Side-chain swaps in a minibinder against an intradiol dioxygenase domain protein

The target is an intradiol ring-cleavage dioxygenases domain-containing protein from Pseudomonadaceae.

Target sequence: MHPTRREMIQFCLGGLVLLNWPRLGQAATSTCRLSPVQTAGPFYLEDALLRQDITEGRPGTPLRLQFEVLQLDGCRPLDDAALEIWHCDAQGAYSGVGADPSRFLRGVQITDAQGRAEFRSILPGYYPGRTNHVHLKLHLGERDIHTGQLYFPEAVIRPAMTQAPYAHPGQHWTPLERDYVFRRQDGDQSVAELVEDGEGYVARLTLVVDARS

Starting binder sequence: MADVRINKKEAVYLFSARRRKLRKQGFGIRTDEEIKSLIREVLREGGANGVSEEYVEEVAEEALRKMR

A model of the two together, with the target as the first chain:
Amino acid sequence: MHPTRREMIQFCLGGLVLLNWPRLGQAATSTCRLSPVQTAGPFYLEDALLRQDITEGRPGTPLRLQFEVLQLDGCRPLDDAALEIWHCDAQGAYSGVGADPSRFLRGVQITDAQGRAEFRSILPGYYPGRTNHVHLKLHLGERDIHTGQLYFPEAVIRPAMTQAPYAHPGQHWTPLERDYVFRRQDGDQSVAELVEDGEGYVARLTLVVDARS
Amino acid sequence: MADVRINKKEAVYLFSARRRKLRKQGFGIRTDEEIKSLIREVLREGGANGVSEEYVEEVAEEALRKMR
């Protein structure tokens, strides 16, 4: 299929290699299907940490997390939703467990008029039975409207898992196929687009939720 | 003068999160004065200094609208 004149105009200035990618596939299949629910697990804390940068200096590969949140009805941006994330550090440890007062790698951002929210973090580690993942919750006011997870494409992150700080003695990396949540809770629908950005990554995930229920 | 580090959307979120947490602990925040008192506390913790009562009322109205 040849691109139309309008499609060529959109790509002309870039000389884009992307002219080979069908536009209809991207628009038709990825933007308006309800995101699957995944467990919050045992490490969620109800601490309102409004901040973009959640690293608190924890060692790891830099990661920008970019979310787009859409209301299922009409596939429209969901403005003014609180997106909360938490994940383990490169060693697989969560902040705030037990009596630990730390709060690294936890934060909240409010979606804008385009339904967008961004965090600055590090690539999560892994632990027995769980691959690299980010937990997330969406709130509208007092209502909890969604709980899910973000996963990473294995081919992109695999080299990092054999090196410090992600390779650690006595623990094997847990890939997607050995993650019990991923396998049982439709994790394949929650894998982020991941691109290199300097010495780190940008991860992008679209969340489609039903804010009316 | 309102010398606020957090914006109105952030204040509404913090109020809602705090009220939800209190409710789970068995404490209701129901009257207009209880709501405004919690909003003032949230704003103060978020760096507010000299916040007007008009602004407190604006935050309260926004928060209540989101409760449906």
């Amino acid at each position: 299929m040849h691109p139309t004149r309008r499609e060529m105009i959109q790509f002309c200035l870039g000389g884009l290699v992307l002219l080979n990618w069908p536009r209809l596939g991207q628009a038709a299949t990825s933007t308006c299907r309800l995101s699957p629910v995944q467990t919050a697990g045992p490490f969620y804390l109800e601490d309102a940490l409004l901040r973009q940068d959640i690293t608190e200096g924890r060692p790891g590969t830099p990661l920008r997390l970019q979310f787009e949140v859409l209301q299922l009805d009409g596939c429209r941006p969901l403005d003014d939703a609180a997106l909360e994330i938490w994940h383990c550090d490169a060693q697989g440890a969560y902040s705030g467990v037990g009596a630990d007062p730390s709060r690294f790698l936890r934060g909240v951002q409010i979606t804008d008029a385009q339904g967008r929210a961004e965090f600055r973090s590090i690539l999560p580690g892994y632990y027995p039975g769980r691959t690299n993942h980010v937990h997330l919750k969406l709130h509208l006011g007092e209502r909890d409207i969604h709980t899910g997870q973000l996963y990473f494409p294995e081919a992109v992150i695999r080299p990092a898992m054999t090196q410090a700080p992600y390779a650690h003695p006595g623990q094997h990396w847990t890939p997607l196929e050995r993650d019990y949540v991923f396998r049982r809770q439709d994790g394949d629908q929650s894998v982020a687009e991941l691109v290199e950005d300097g010495e780190g990554y940008v991860a992008r995930l679209t969340l489609v939720v039903d804010a009316r229920s | 003068m309102a010398d606020v580090r957090i914006n109105k959307k952030e204040a509404v979120y913090l109020f809602s999160a705090r009220r939800r947490k209190l409710r789970k602990q068995g404490f209701g925040i129901r009257t207009d004065e209880e709501i405004k008192s919690l909003i003032r506390e949230v704003l103060r913790e978020g760096g507010a200094n000299g916040v007007s009562e008009e602004y407190v009322e604006e935050v309260a109205e926004e928060a209540l609208r989101k409760m449906r």

All structures and binding outcomes here are computed predictions, and none has been measured.

Q: In helix 1, the binder's Leu14 rests against target Leu50, while in helix 3 its Glu62 lies near the like-charged target Asp80. Is L14E with E62I likely to strengthen binding?

A: No, it probably weakens it, and the starting design remains the current lead. The variant has no reliable modelled position on the target. A charge beside the nonpolar Leu50 may cost more than is gained by easing the repulsion, though the two effects cannot be separated.

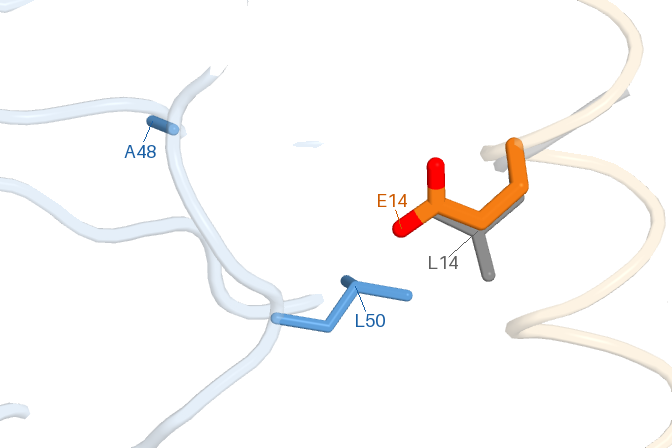
L14E near target Ala48 and Leu50, with the old side chain in gray, the new one in orange and target residues in blue. Each close-up shows one of several predicted models, with close polar atoms joined by dashes; the text goes by what most predictions agree on, which may be fewer bonds.

Q: The binder's Glu10, in helix 1, also lies against target Leu50, and its terminal Arg68 only grazes target Arg143. If a variant with E10F and R68Y were built, would it beat the current lead at binding?

A: Probably not; it is predicted to fall far short. Its placement is too uncertain to show new contacts. An aromatic ring might seem a good neighbour for leucine, but the contacts do not reveal which swap does the harm.

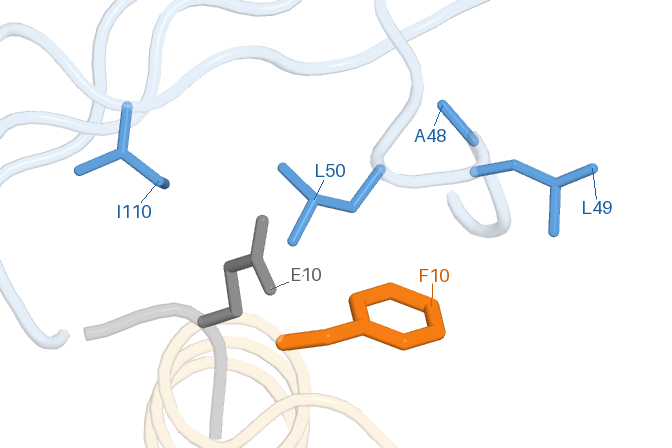
E10F with target Ala48, Leu49, Leu50 and Ile110.

Q: In helix 1, the binder's Arg19 lies along target Glu142 and forms a salt bridge with it, while its Arg20 hydrogen-bonds to that glutamate's backbone. Should I expect R19K with R20Y to leave binding intact, or change it?

A: Expect a change, much for the worse. No dependable bound arrangement emerges. Both swaps disturb the hold on Glu142, and tyrosine may be a poor substitute for a flexible, positive hydrogen-bond donor beside this acidic loop.

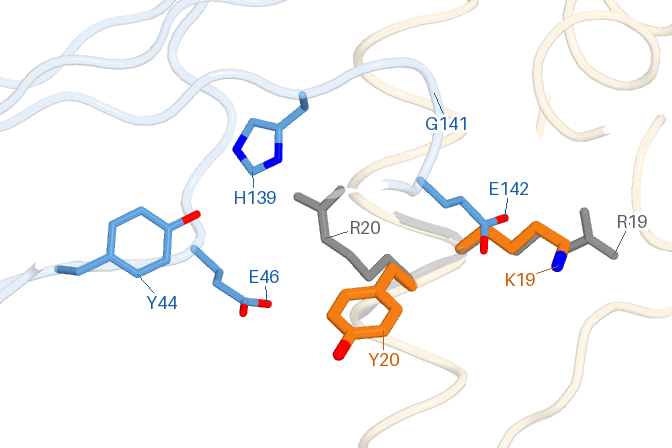
R20Y and R19K, overlaid on the earlier design's pose, near target Glu46, His139 and Glu142.

Q: The binder's Tyr13, in helix 1, sits on a nonpolar patch of target Leu50, Ala82, Val108 and Ile110. One turn along, its Ser16 touches target Gly141. Is binding preserved, improved or reduced following Y13F and S16H?

A: Preserved, by prediction, and neither swap is kept. Phe13 covers the same patch plus target Ala48, and His16 reaches target Glu142 as well as Gly141. The binder's Lys9, however, loses its salt bridge to target Asp79. The tyrosine hydroxyl appears dispensable as long as the ring stays.

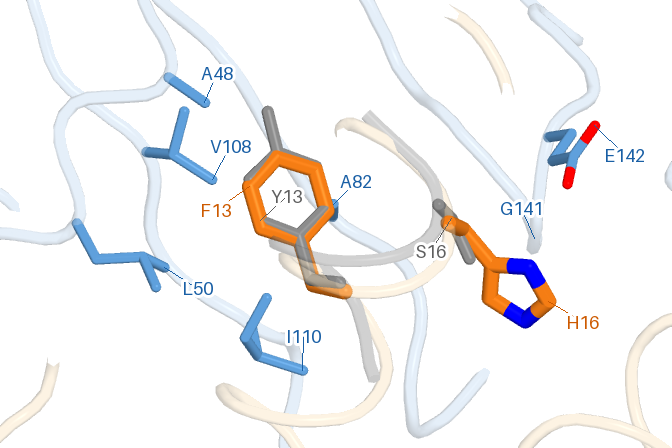
Y13F and S16H with target residues including Leu50, Val108, Ile110, Gly141 and Glu142.

Q: Y13W enlarges the binder's ring on that nonpolar patch, and R19K replaces an arginine paired with target Glu142. Are these swaps likely to strengthen binding?

A: No, they are probably neutral, so the current lead stands. Trp13 keeps the patch contacts and adds target Ala48, while Lys19 retains both the packing and the salt bridge with Glu142. Since lysine seems acceptable here, R20Y becomes the likelier cause of the loss in the R19K and R20Y variant.

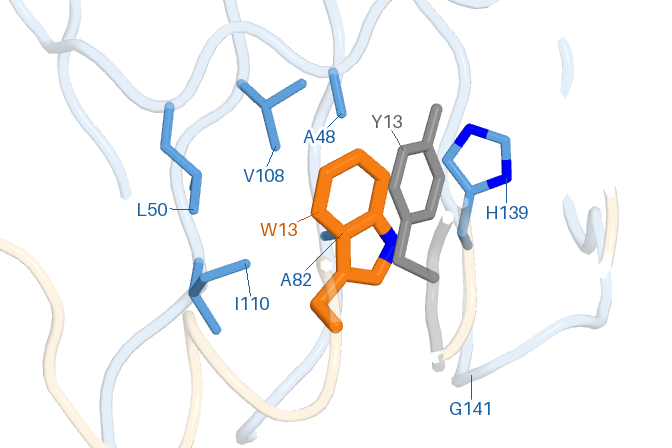
Y13W among target Ala48, Leu50, Ala82, Val108 and Ile110.

Q: The binder's Lys24, in helix 1, touches target Glu46 and forms a salt bridge with it. Assuming the K24E variant were built, would it bind better than the current lead?

A: Probably not; the two are predicted to be about even, and Lys24 stays. The salt bridge gives way to two negative charges near each other. That this costs so little suggests a peripheral contact, perhaps screened by water.

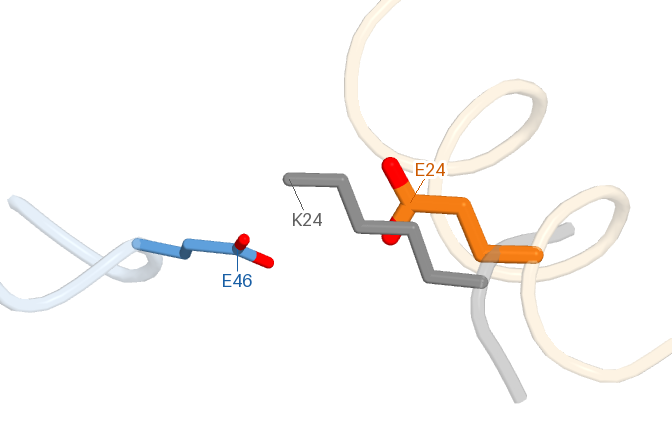
K24E beside target Glu46.

Q: Y13V puts a small branched side chain where the binder's ring meets the nonpolar patch, and R19Y removes a charge paired with target Glu142. Should I expect binding to stay intact, or change?

A: It is predicted to change for the worse, with no trustworthy placement on the target. Valine may be too short to span the patch, and tyrosine cannot form the salt bridge. Either could account for the loss.

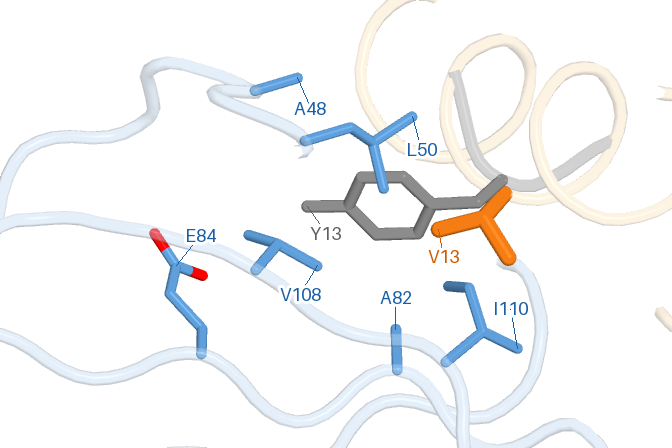
Y13V, overlaid on the earlier design's pose, near target Leu50, Ala82, Val108 and Ile110.

Q: The binder's Glu10 contacts target Leu50, and its Arg68 brushes target Arg143. Is binding preserved, improved or reduced following E10L and R68E?

A: Greatly reduced, according to the prediction, and no new contacts can be assigned. Both nonpolar replacements for Glu10 accompany large losses, but each comes with a swap at Arg68, so neither position can take the blame alone.

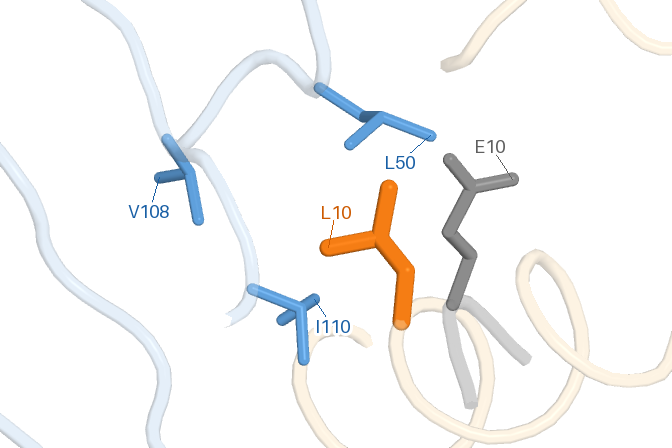
E10L with target Leu50, Val108 and Ile110.

Q: The binder's Tyr13 covers the target's nonpolar patch, and its Arg19 pairs with target Glu142. Is Y13D with R19K likely to strengthen binding?

A: No, it probably weakens it severely. The modelled binder finds no convincing position. R19K is tolerated alongside Trp13, which points to Asp13 as the problem. A short, charged side chain would give up favourable contact with water and gain little from a nonpolar surface.

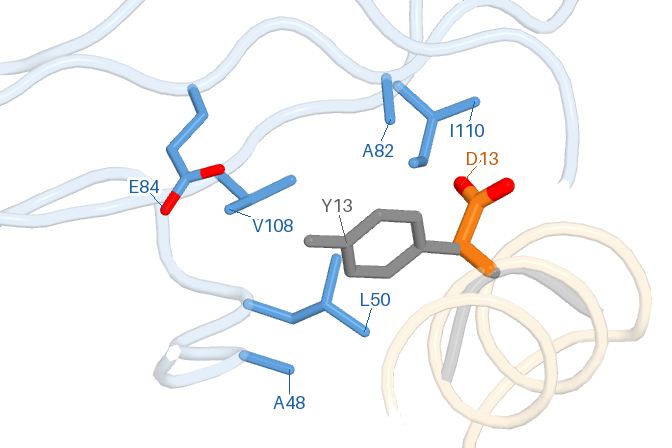
Y13D, overlaid on the earlier design's pose, near target Leu50, Ala82, Glu84, Val108 and Ile110.

Q: Y13I trades the binder's ring on the same patch for a branched hydrocarbon, and R68K keeps a positive charge at the terminus that skims target Arg143. Would this variant beat the current lead at binding?

A: Probably not; it is expected to fall short, and its bound geometry is unresolved. R68K may contribute, but the variants at position 13 together suggest that being nonpolar is not enough and that the patch prefers a broad aromatic face.

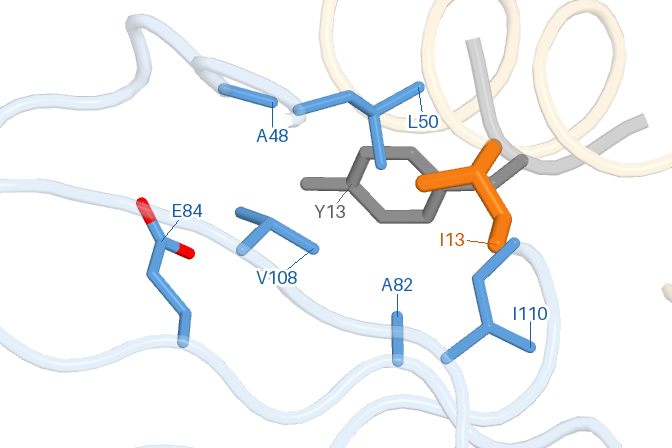
Y13I with target Leu50, Ala82, Val108 and Ile110.

Q: In helix 3, the binder's Glu62 sits near target Asp80. Its Lys66 lies against that same aspartate, forming a salt bridge and a hydrogen bond to its backbone. Should I expect E62R with K66F to leave binding intact, or change it?

A: Expect a change, much for the better, and this variant becomes the current lead. Arg62 forms a salt bridge with Asp80, and Phe66 lies against target Asp80, Leu140 and Gly141. The binder's Lys9 also gains a hydrogen bond to the backbone of target Thr111. Plausibly, Arg62 turns repulsion into attraction and takes over the charge pairing, while position 66 adds nonpolar contact. The credit belongs to the pair.

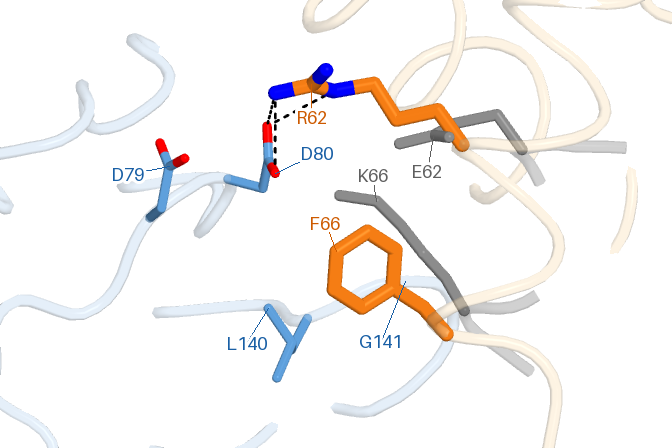
K66F and E62R with target Asp79, Asp80, Leu140 and Gly141.

Q: In the current lead, Lys24 pairs with target Glu46, and Phe66 touches target Asp80, Leu140 and Gly141. Is binding preserved, improved or reduced following K24R and F66I?

A: Improved, by prediction, and both swaps join E62R in the current lead. Arg24 keeps the salt bridge. Ile66 holds Asp80 and Leu140 but leaves Gly141, and the binder's Met67 now meets target Glu142. The smaller side chain may let helix 3 settle more comfortably, although neither swap is tested alone.

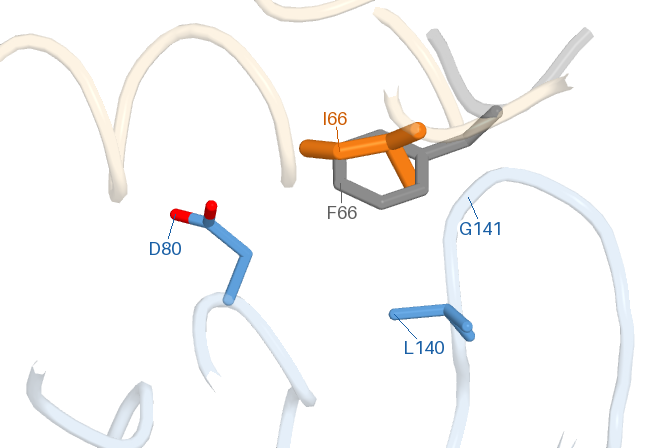
F66I beside target Asp80, Leu140 and Gly141.

Q: The binder's Ala11 in helix 1 and Leu38 in helix 2 make no lasting contact with the target. Is A11G with L38A likely to strengthen binding?

A: No, it probably weakens it a great deal, and the swaps are dropped. No clear binding arrangement is found, and interface contacts do not explain why. Glycine tends to destabilize helices and trimming a leucine can leave a cavity, so the binder's own fold may suffer.

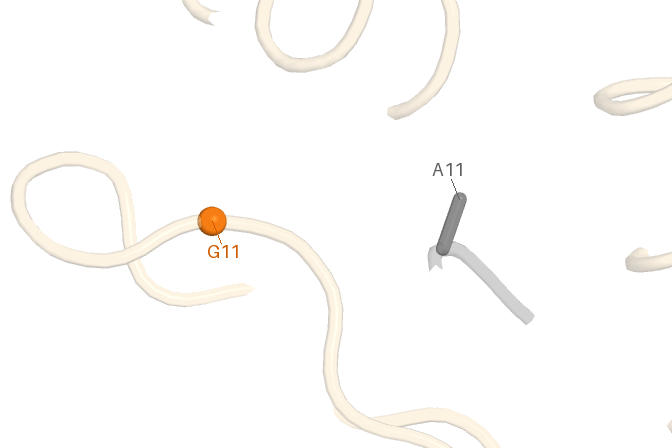
A11G, overlaid on the earlier design's pose, with no target residue near enough to draw.

Q: The binder's Phe27 lies in a loop and has no consistent target partner. If the F27V variant were built, would it bind better than the current lead?

A: Probably not; they come out about even in the prediction, and Phe27 stays. Val27 likewise makes no regular target contact, which suggests that the interface does not need a ring here.

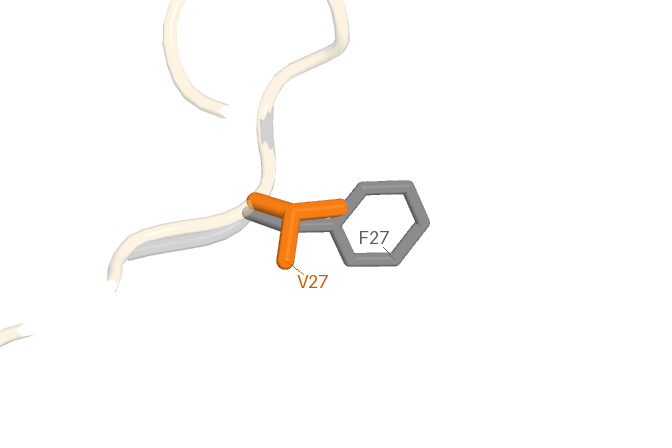
F27V, with no target residue near enough to draw.

Q: The binder's Ala17 sits in helix 1, one turn from Tyr13, without a persistent target contact. Should I expect A17M to leave binding intact, or change it?

A: Expect a change for the better, and A17M enters the current lead. Met17 reaches target His139. Its long, flexible side chain probably fills space that alanine leaves empty, and as the only swap it can take the credit.

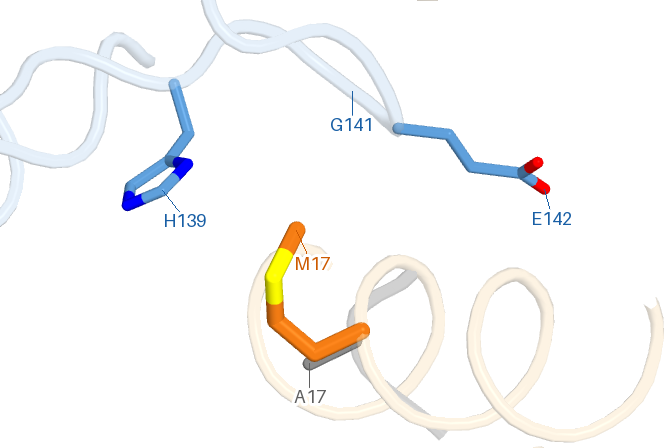
A17M with target His139, Gly141 and Glu142.

Q: The binder's Arg24 forms a salt bridge with target Glu46, while its Glu41 in helix 2 has no stable target contact. Is binding preserved, improved or reduced following R24E and E41Q?

A: Preserved, as computed, so the current lead is unchanged. Neither new residue keeps in contact with the target. As with K24E, the bridge to Glu46 seems to contribute little.

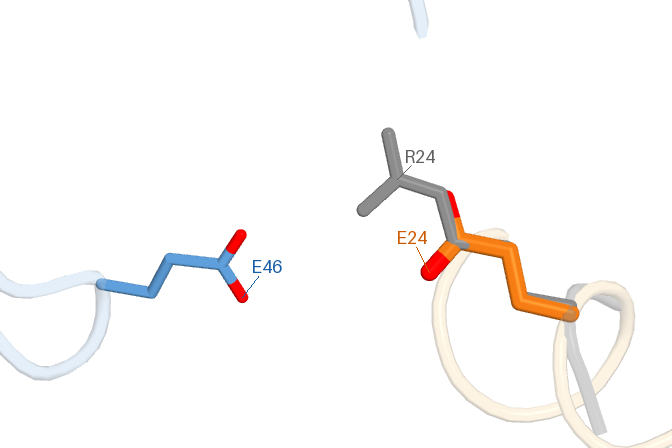
R24E near target Glu46.

The best design overall carries A17M, K24R, E62R and K66I. It is predicted to bind far better than the starting design, and its interface is modelled with confidence.

Final binder sequence: MADVRINKKEAVYLFSMRRRKLRRQGFGIRTDEEIKSLIREVLREGGANGVSEEYVEEVAERALRIMR

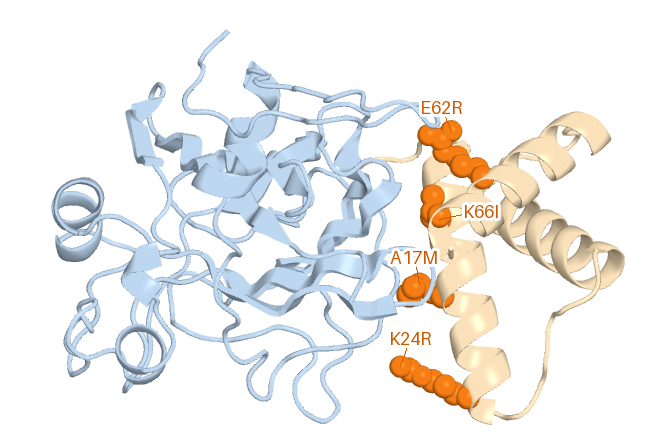
The final complex, with the target in pale blue, the binder in pale orange and the side chains changed from the start as orange spheres.

For this target, the predictions favor a binder that covers nonpolar surface and sets positive side chains against the acidic residues nearby. In helix 1, that means an aromatic ring at position 13 over target Leu50, Ala82, Val108 and Ile110, with Leu14 alongside and Met17 reaching target His139. The binder's Arg19, Arg20 and Arg23 gather around target Glu142, with Arg20 also pairing with target Asp144, and lysine appears to serve at position 19. The binder's Lys9 bridges to target Asp79 and Asp80 and hydrogen-bonds to the backbone of target Thr111.

In helix 3, the predictions favor arginine at position 62, facing target Asp79 and Asp80, together with a nonpolar residue such as isoleucine at 66 against target Leu140. Binder positions 24 and 27 look tolerant. The predictions disfavor the nonaromatic residues tried at 13. Less certainly, because these swaps come in pairs, they also argue against an acid at 14, tyrosine at 19 or 20, replacing Glu10 and Arg68 together, and trimming Ala11 and Leu38, which may support the binder's fold.